# Substitutions in a minibinder against a GreA/GreB N-terminal domain protein

The target was a protein containing a transcription elongation factor GreA/GreB N-terminal domain, and the sequence used may represent only one domain of it.

Target sequence: MRTREEMEAEIRGLQQLLAATDYKALKHADGALTDEEYEPTRVQRAEYRKQINDLQAAIETLETTEGQVVDNE

The starting design was a helical minibinder of 78 residues: SAEAERERLLRQNEDLEERVEEYARSQPRESHLAETFLRQLRELRGEMRRTKSVRTLRSAVEDNEAQFALIKEIDAAQ

Modelled complex:
């Protein structure tokens, strides 16, 4: 099982990769890319978000297993 | 010609996939970012081959190269 620190570092890396694609998301929102032209970027962004969500859930599971916030936090 | 440039770009992206695979294999620790990116490259391979616009293909290949470069920078900073 990976440590919380390792998972947090991976989330930061995924956020950096996601941010590097923001310019295409803006072009698409402005109508400067068709849906078809944007599709590879859309899939890439969705995968990064999915990985971030999965890591956040894994961190939450660690916190629950460690008993850190089970009853009153 | 446009068709020749399109074929060059497709080969460049396939070469990139191989470079990412080798990089991931060569790291002393697992690079989760490289593995995620490699999966994406493999999943999108068919769509890249169906892309007829040289301009669109060039932009996608440039983005892929930039993503790999960023992954290496992030891993090196860990």
């Amino acid at each position: 099982m990976r440590t919380r620190e390792e998972m947090e570092a991976e989330i930061r890396g995924l956020q950096q990769l996601l941010a590097a694609t923001d310019y295409k998301a803006l072009k698409h929102a402005d109508g400067a890319l068709t849906d078809e032209e944007y599709e590879p970027t859309r899939v890439q962004r969705a995968e990064y978000r999915k990985q971030i969500n999965d890591l956040q859930a894994a961190i939450e599971t660690l916190e629950t297993t460690e008993g850190q916030v089970v009853d009153n936090e | 010609s446009a068709e020749a440039e399109r074929e060059r770009l497709l080969r460049q992206n396939e070469d990139l996939e191989e470079r990412v695979e080798e990089y991931a294999r060569s790291q002393p620790r697992e690079s989760h970012l490289a593995e995620t990116f490699l999966r994406q490259l493999r999943e999108l391979r068919g769509e890249m081959r169906r892309t007829k616009s040289v301009r669109t293909l060039r932009s996608a290949v440039e983005d892929n190269e930039a993503q790999f470069a960023l992954i290496k920078e992030i891993d090196a900073a860990q």

The target site was mostly helical. G13, L14 and L17 offered a nonpolar surface, Y23, K24, Q44 and Y48 offered polar groups, and a further stretch included P40, V43 and the acidic E47. The binder faced this site with its second and third helices.

All structures and binding effects described here were computed rather than measured. Each trial made substitutions in the current lead, the best design up to that point, and was compared with it.

## Trial 1: L33F

The L33F variant was predicted to bind the target far worse than the starting design. In the binder's second helix, L33 had rested against target G13 and L14. Glycine lets a neighboring helix approach closely, so a phenylalanine ring may have been too bulky, although the variant could not be placed reliably on the target.

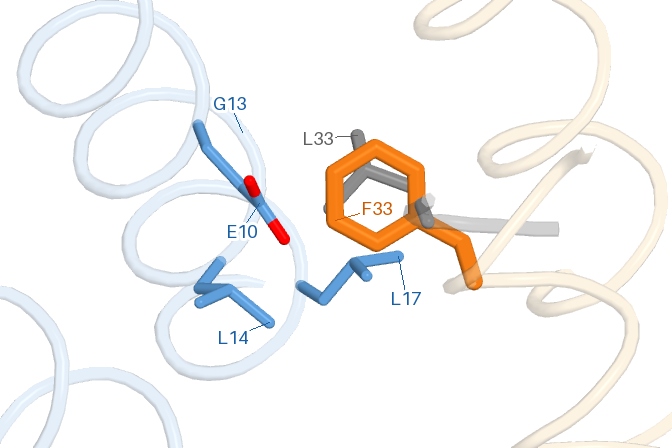
L33F is shown near target E10, G13, L14 and L17, with the old side chain gray, the new one orange and target residues blue. Here and below, any dashes link polar atoms that lie close in one sampled model; some don't hold up in repeat predictions, and the text doesn't count them.

## Trial 2: L33W, T36F, L70M and I74Y

With L33W, T36F, L70M and I74Y in place, predicted binding fell sharply. The original side chains had met the target at G13 and L14 (binder L33), Y48 (binder T36), L17 (binder L70), and G13 and Q16 (binder I74). The added aromatic rings may have crowded this surface, but no dependable complex emerged, and no single substitution could be blamed.

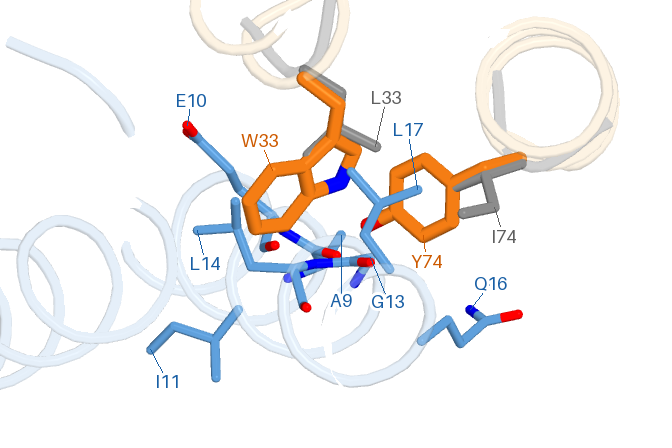
L33W and I74Y are overlaid on the earlier design's pose, near target G13, L14, Q16 and L17.

## Trial 3: L70H

The L70H variant showed much poorer predicted binding. L70, in the binder's third helix, had lain against target L17, whereas the variant's position on the target was uncertain. Two leucines can bury each other's hydrocarbon surface, and the more polar histidine was probably a poor partner.

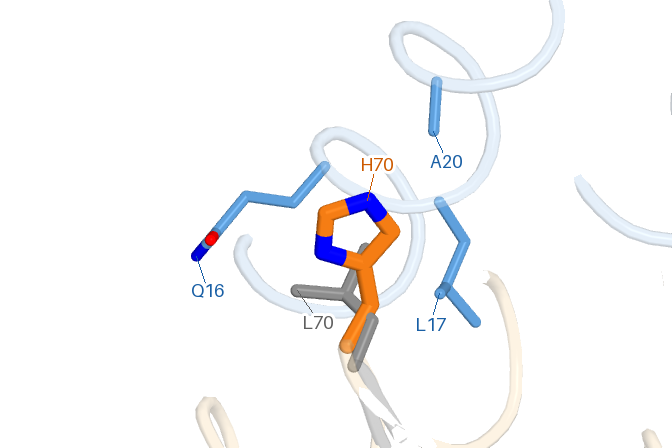
L70H is shown beside target Q16, L17 and A20.

## Trial 4: F37D, E47D, L70F and I71V

Binding was computed for F37D, E47D, L70F and I71V together, and the result was a large loss. Binder F37 had grazed target Q44 and Y48, binder E47 had met target E39 and P40, and binder L70 and I71 had both covered target L17. The new contacts could not be established. Disturbed packing around target L17 and a new charge at binder position 37 were both plausible causes.

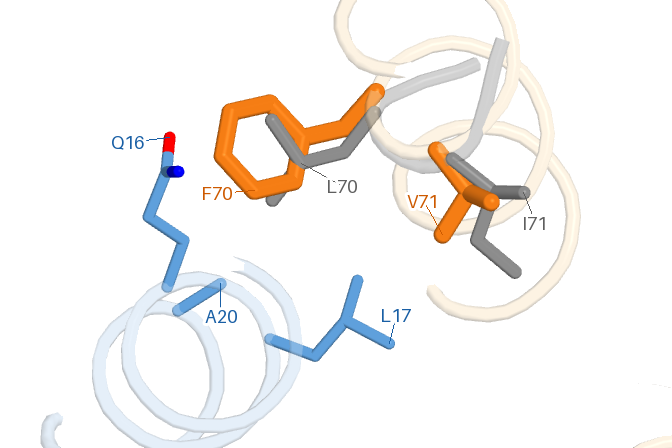
L70F and I71V are overlaid on the earlier design's pose, beside target Q16, L17 and A20.

## Trial 5: R39Q, L70F, I71V and Q78R

The variant carrying R39Q, L70F, I71V and Q78R was predicted to bind far worse. Binder R39 had only brushed target E47 and Q51, as binder Q78 had target A9, and the variant gave no trustworthy complex. Since this trial shared L70F and I71V with the previous one, altered packing on target L17 was the likeliest explanation, though neither substitution was tested alone.

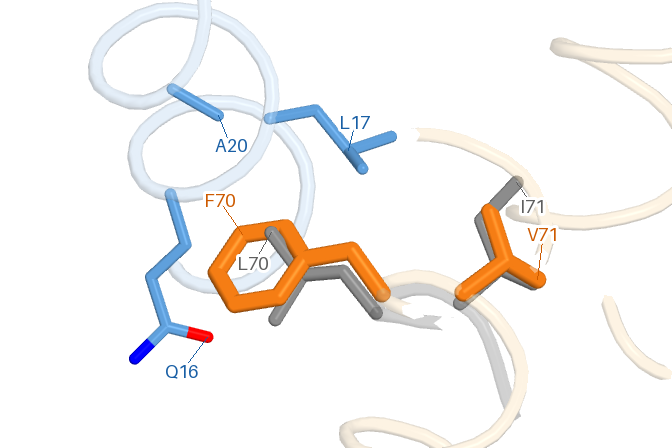
L70F and I71V are shown with target Q16, L17 and A20.

## Trial 6: E43R

With E43R in place, predicted binding rose greatly. E43, in the binder's second helix, had made no consistent target contact, whereas the arginine formed a salt bridge with target E47. The gain probably came from exchanging a negative charge for a long, positive side chain near this acidic residue. The variant became the current lead.

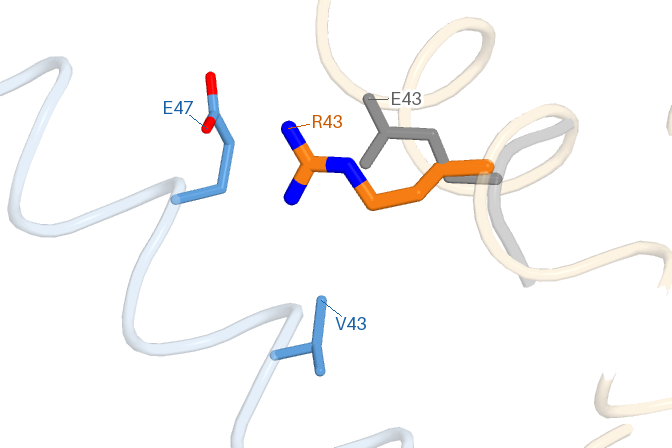
E43R is shown with target V43 and E47.

## Trial 7: H32N, A60S, D63H and Q78L

The variant combining H32N, A60S, D63H and Q78L showed much poorer predicted binding than the current lead. Binder H32 had leaned on target R2 and E10, and binder D63 had formed a salt bridge with target K24. The other two positions had made only glancing contacts. Removing the charge opposite target K24 may have been costly, but the combined changes and an unresolved binding geometry left the cause open.

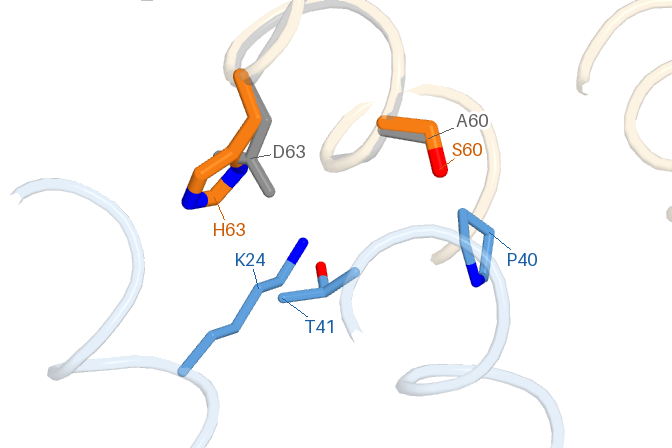
D63H and A60S are overlaid on the earlier design's pose, near target K24, P40 and T41.

## Trial 8: I74E

For I74E, the computed result was a large loss of binding. In the binder's third helix, I74 had fitted against target G13 and Q16, and the variant found no convincing fit. A carboxylate is costly to withdraw from water, and neither target residue offered a compensating charge, which may explain the loss.

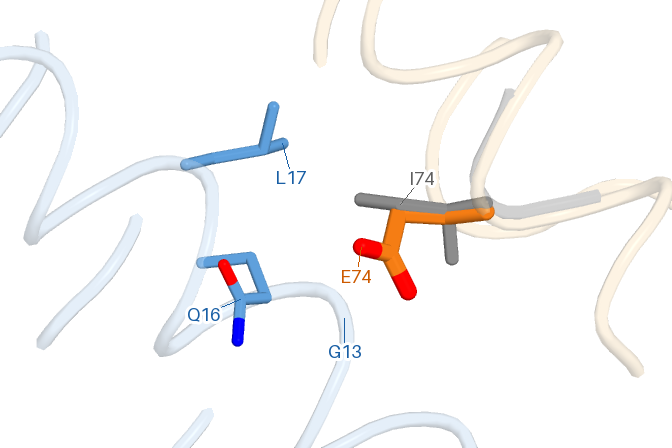
I74E is shown with target G13, Q16 and L17.

## Trial 9: A60I

The A60I variant was predicted to bind the target better. In the binder's third helix, A60 had lightly touched target K24, and isoleucine also just reached target P40, perhaps filling spare space with nonpolar surface.

Elsewhere, binder T36 gained packing and a hydrogen bond with target Q51. Binder Q40 and L44 lost their packing on target E47 and V43, respectively, and binder R43 lost its salt bridge. No single contact therefore clearly explained the gain. A60I joined E43R in the current lead.

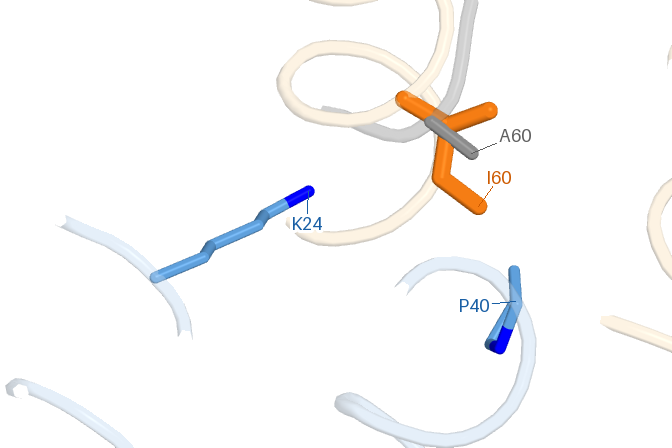
A60I is shown with target K24 and P40.

## Trial 10: E47I

With E47I in the binder, predicted binding stayed about level. This second-helix glutamate had only skimmed target P40 in the current lead, while isoleucine packed against target E39, P40 and V43. Binder Q40 also regained contact with target E47, but binder D63 lost its packing on target K24. These shifts may have offset one another, and the substitution was not kept.

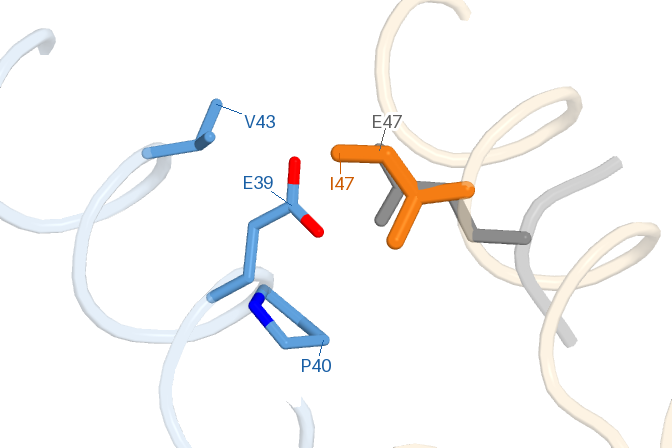
Binder E47I is shown with target E39, P40 and V43.

## Trial 11: Q67F

The Q67F variant showed far poorer predicted binding. In the binder's third helix, Q67 had packed against target L17 and Y48 while hydrogen bonding to target Q44, Y48 and the L17 backbone. Phenylalanine cannot supply these bonds, a likely reason why no reliable complex was obtained.

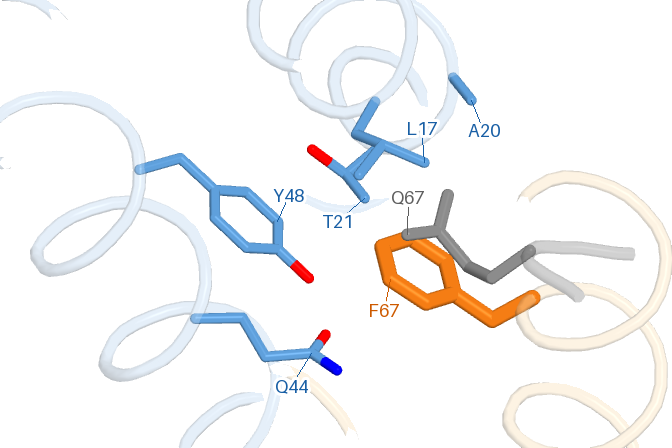
Q67F is shown among target L17, A20, T21, Q44 and Y48.

## Trial 12: A4E

Binding was computed for A4E, and the result was approximate parity with the current lead. Neither residue at this position in the binder's first helix made a lasting target contact, consistent with a neutral change. It was not carried forward.

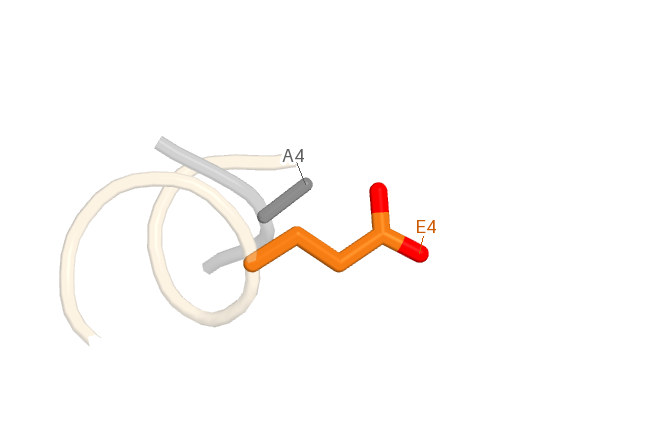
A4E is shown with no target residue close enough to be drawn.

## Trial 13: Q67I

The Q67I variant was predicted to bind far worse. Its placement on the target was uncertain. Isoleucine is smaller than phenylalanine but equally unable to replace glutamine's hydrogen bonds, so the two trials suggested that excess bulk was not the whole problem at binder position 67.

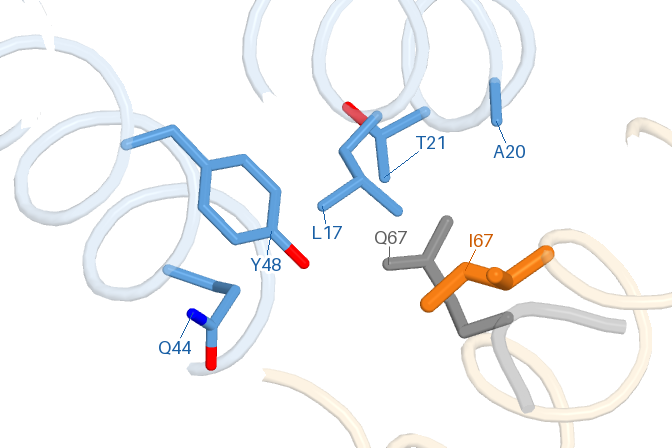
Q67I is shown among target L17, A20, T21, Q44 and Y48.

## Trial 14: Q67N

With Q67N in place, predicted binding fell steeply. Asparagine retained the amide but, being one methylene shorter, made only faint contact with target L17, Q44 and Y48 and lost the hydrogen bonds. Binder Q40 also lost its bond to the target Q44 backbone, although it and binder R43 gained polar contacts with target E47. Position 67 apparently required both an amide and enough length to deliver it.

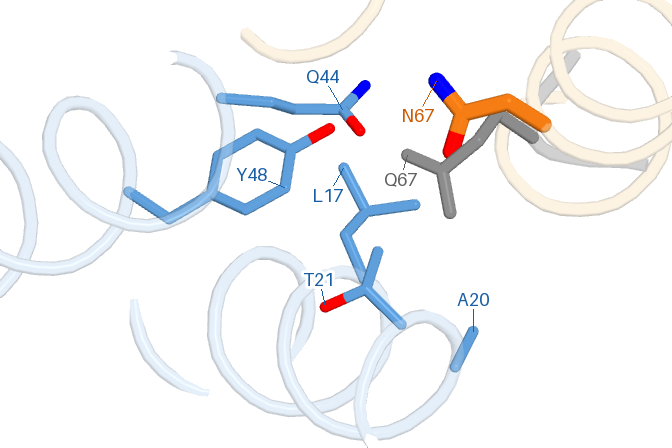
Q67N is shown among target L17, A20, T21, Q44 and Y48.

## Trial 15: H32N, L33I, T36Y and I74V

The variant with H32N, L33I, T36Y and I74V showed much poorer predicted binding. Binder H32 had contacted target R2 and E10, binder L33 and I74 had both met target G13 and L17, and binder T36 had hydrogen bonded to target Q51. Reshaping so much of the interface may have spoiled the fit, but without a credible complex or separate tests, the effects could not be apportioned.

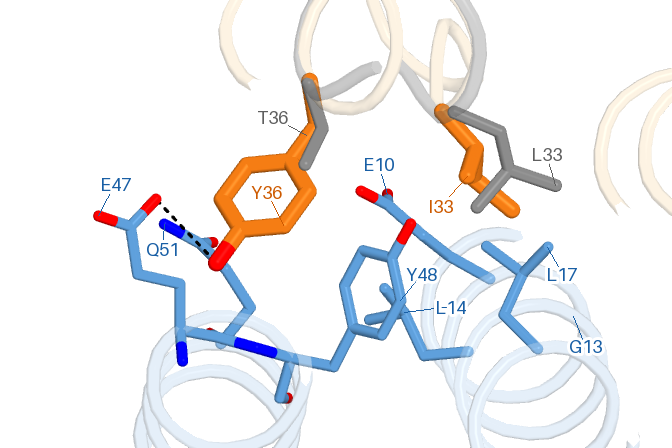
T36Y and L33I are shown near target G13, L14, L17, Y48 and Q51.

## Trial 16: Q40Y

For Q40Y, computed binding was roughly equal to that of the current lead. In the binder's second helix, Q40 had hydrogen bonded to the side chain and backbone of target Q44 and packed against target Q44 and Y48. Tyrosine kept only the packing on Q44, while binder R43 recovered its salt bridge with target E47. The lost bonds thus seemed replaceable, but the current lead was retained.

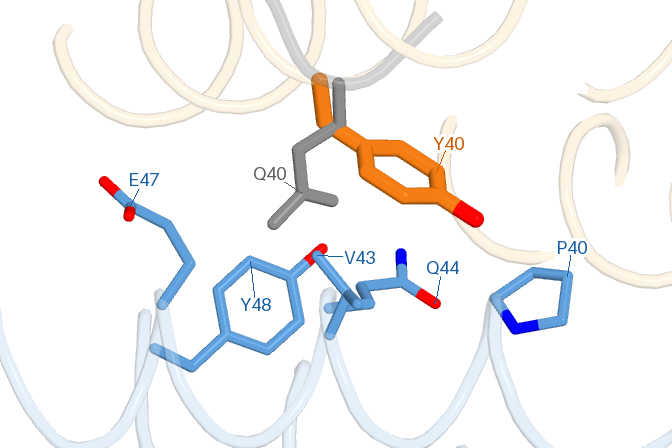
Q40Y is shown with target P40, V43, Q44, E47 and Y48.

## Trial 17: L33V

The L33V variant was predicted to bind worse. Like leucine, valine contacted target G13, L14 and L17, but binder T36 gained contact with target L14 and lost its packing and hydrogen bond with target Q51. The shorter side chain may have changed how the helix sat. Together with L33F, this suggested a narrow preference for leucine's size and shape.

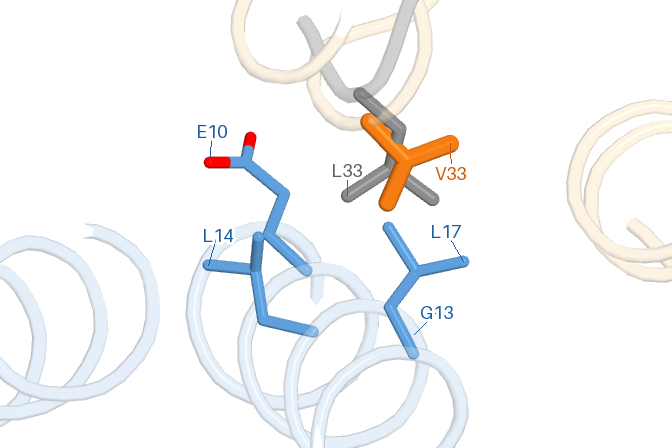
L33V is shown with target E10, G13, L14 and L17.

## Trial 18: E21R, Q40W, E47I and T51I

With E21R, Q40W, E47I and T51I in place, predicted binding rose. Binder W40 lay against target Q44 without glutamine's hydrogen bonds. Binder I47 packed against target P40, which the glutamate had only grazed, and binder I51, in a loop, newly brushed that proline. Position 21, in the binder's first helix, had no steady target contact before or after.

Greater nonpolar coverage around target P40 and Q44 may have helped, but no substitution could be credited individually, and E47I alone had been neutral. All four were kept.

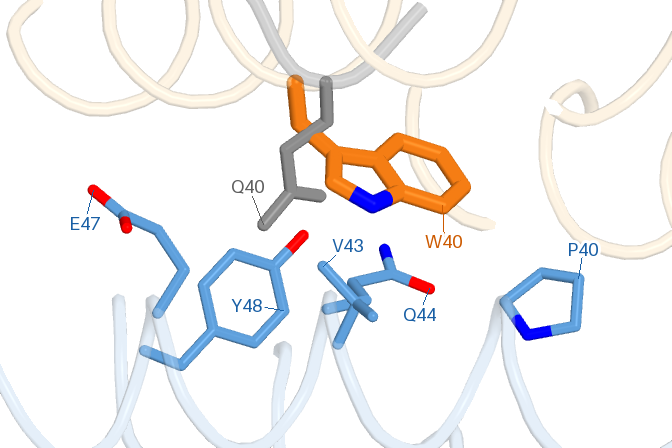
Q40W is shown with target P40, V43, Q44, E47 and Y48.

## The resulting design

The best design carried E21R, Q40W, E43R, E47I, T51I and A60I. It had a confidently modelled interface and was predicted to bind far better than the starting design.

Final sequence: SAEAERERLLRQNEDLEERVREYARSQPRESHLAETFLRWLRRLRGIMRRIKSVRTLRSIVEDNEAQFALIKEIDAAQ

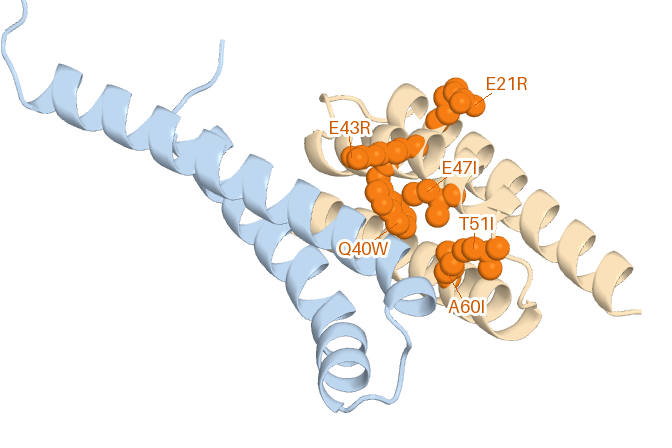
The final complex is shown with the target pale blue, the binder pale orange and the side chains that differ from the start as orange spheres.

## What this target wants from a binder

The predictions favored aliphatic side chains around target G13, L14 and L17, supplied by binder L33, L70, I71 and I74. They also favored glutamine at binder position 67, within hydrogen-bonding reach of target Y48 and the L17 backbone. The best design further paired binder S59 and D63 with target K24, and binder T36 with target Q51, though these positions were not tested individually.

Predicted gains came from arginine at binder position 43, near acidic target E47, although its salt bridge did not persist, and from isoleucine at position 60, near target P40. Binder W40, I47 and I51 were favored only as a group that included R21.

The predictions argued against enlarging or shortening binder L33, placing histidine at position 70 or a negative charge at 74, and exchanging Q67 for a nonpolar residue or a shorter amide.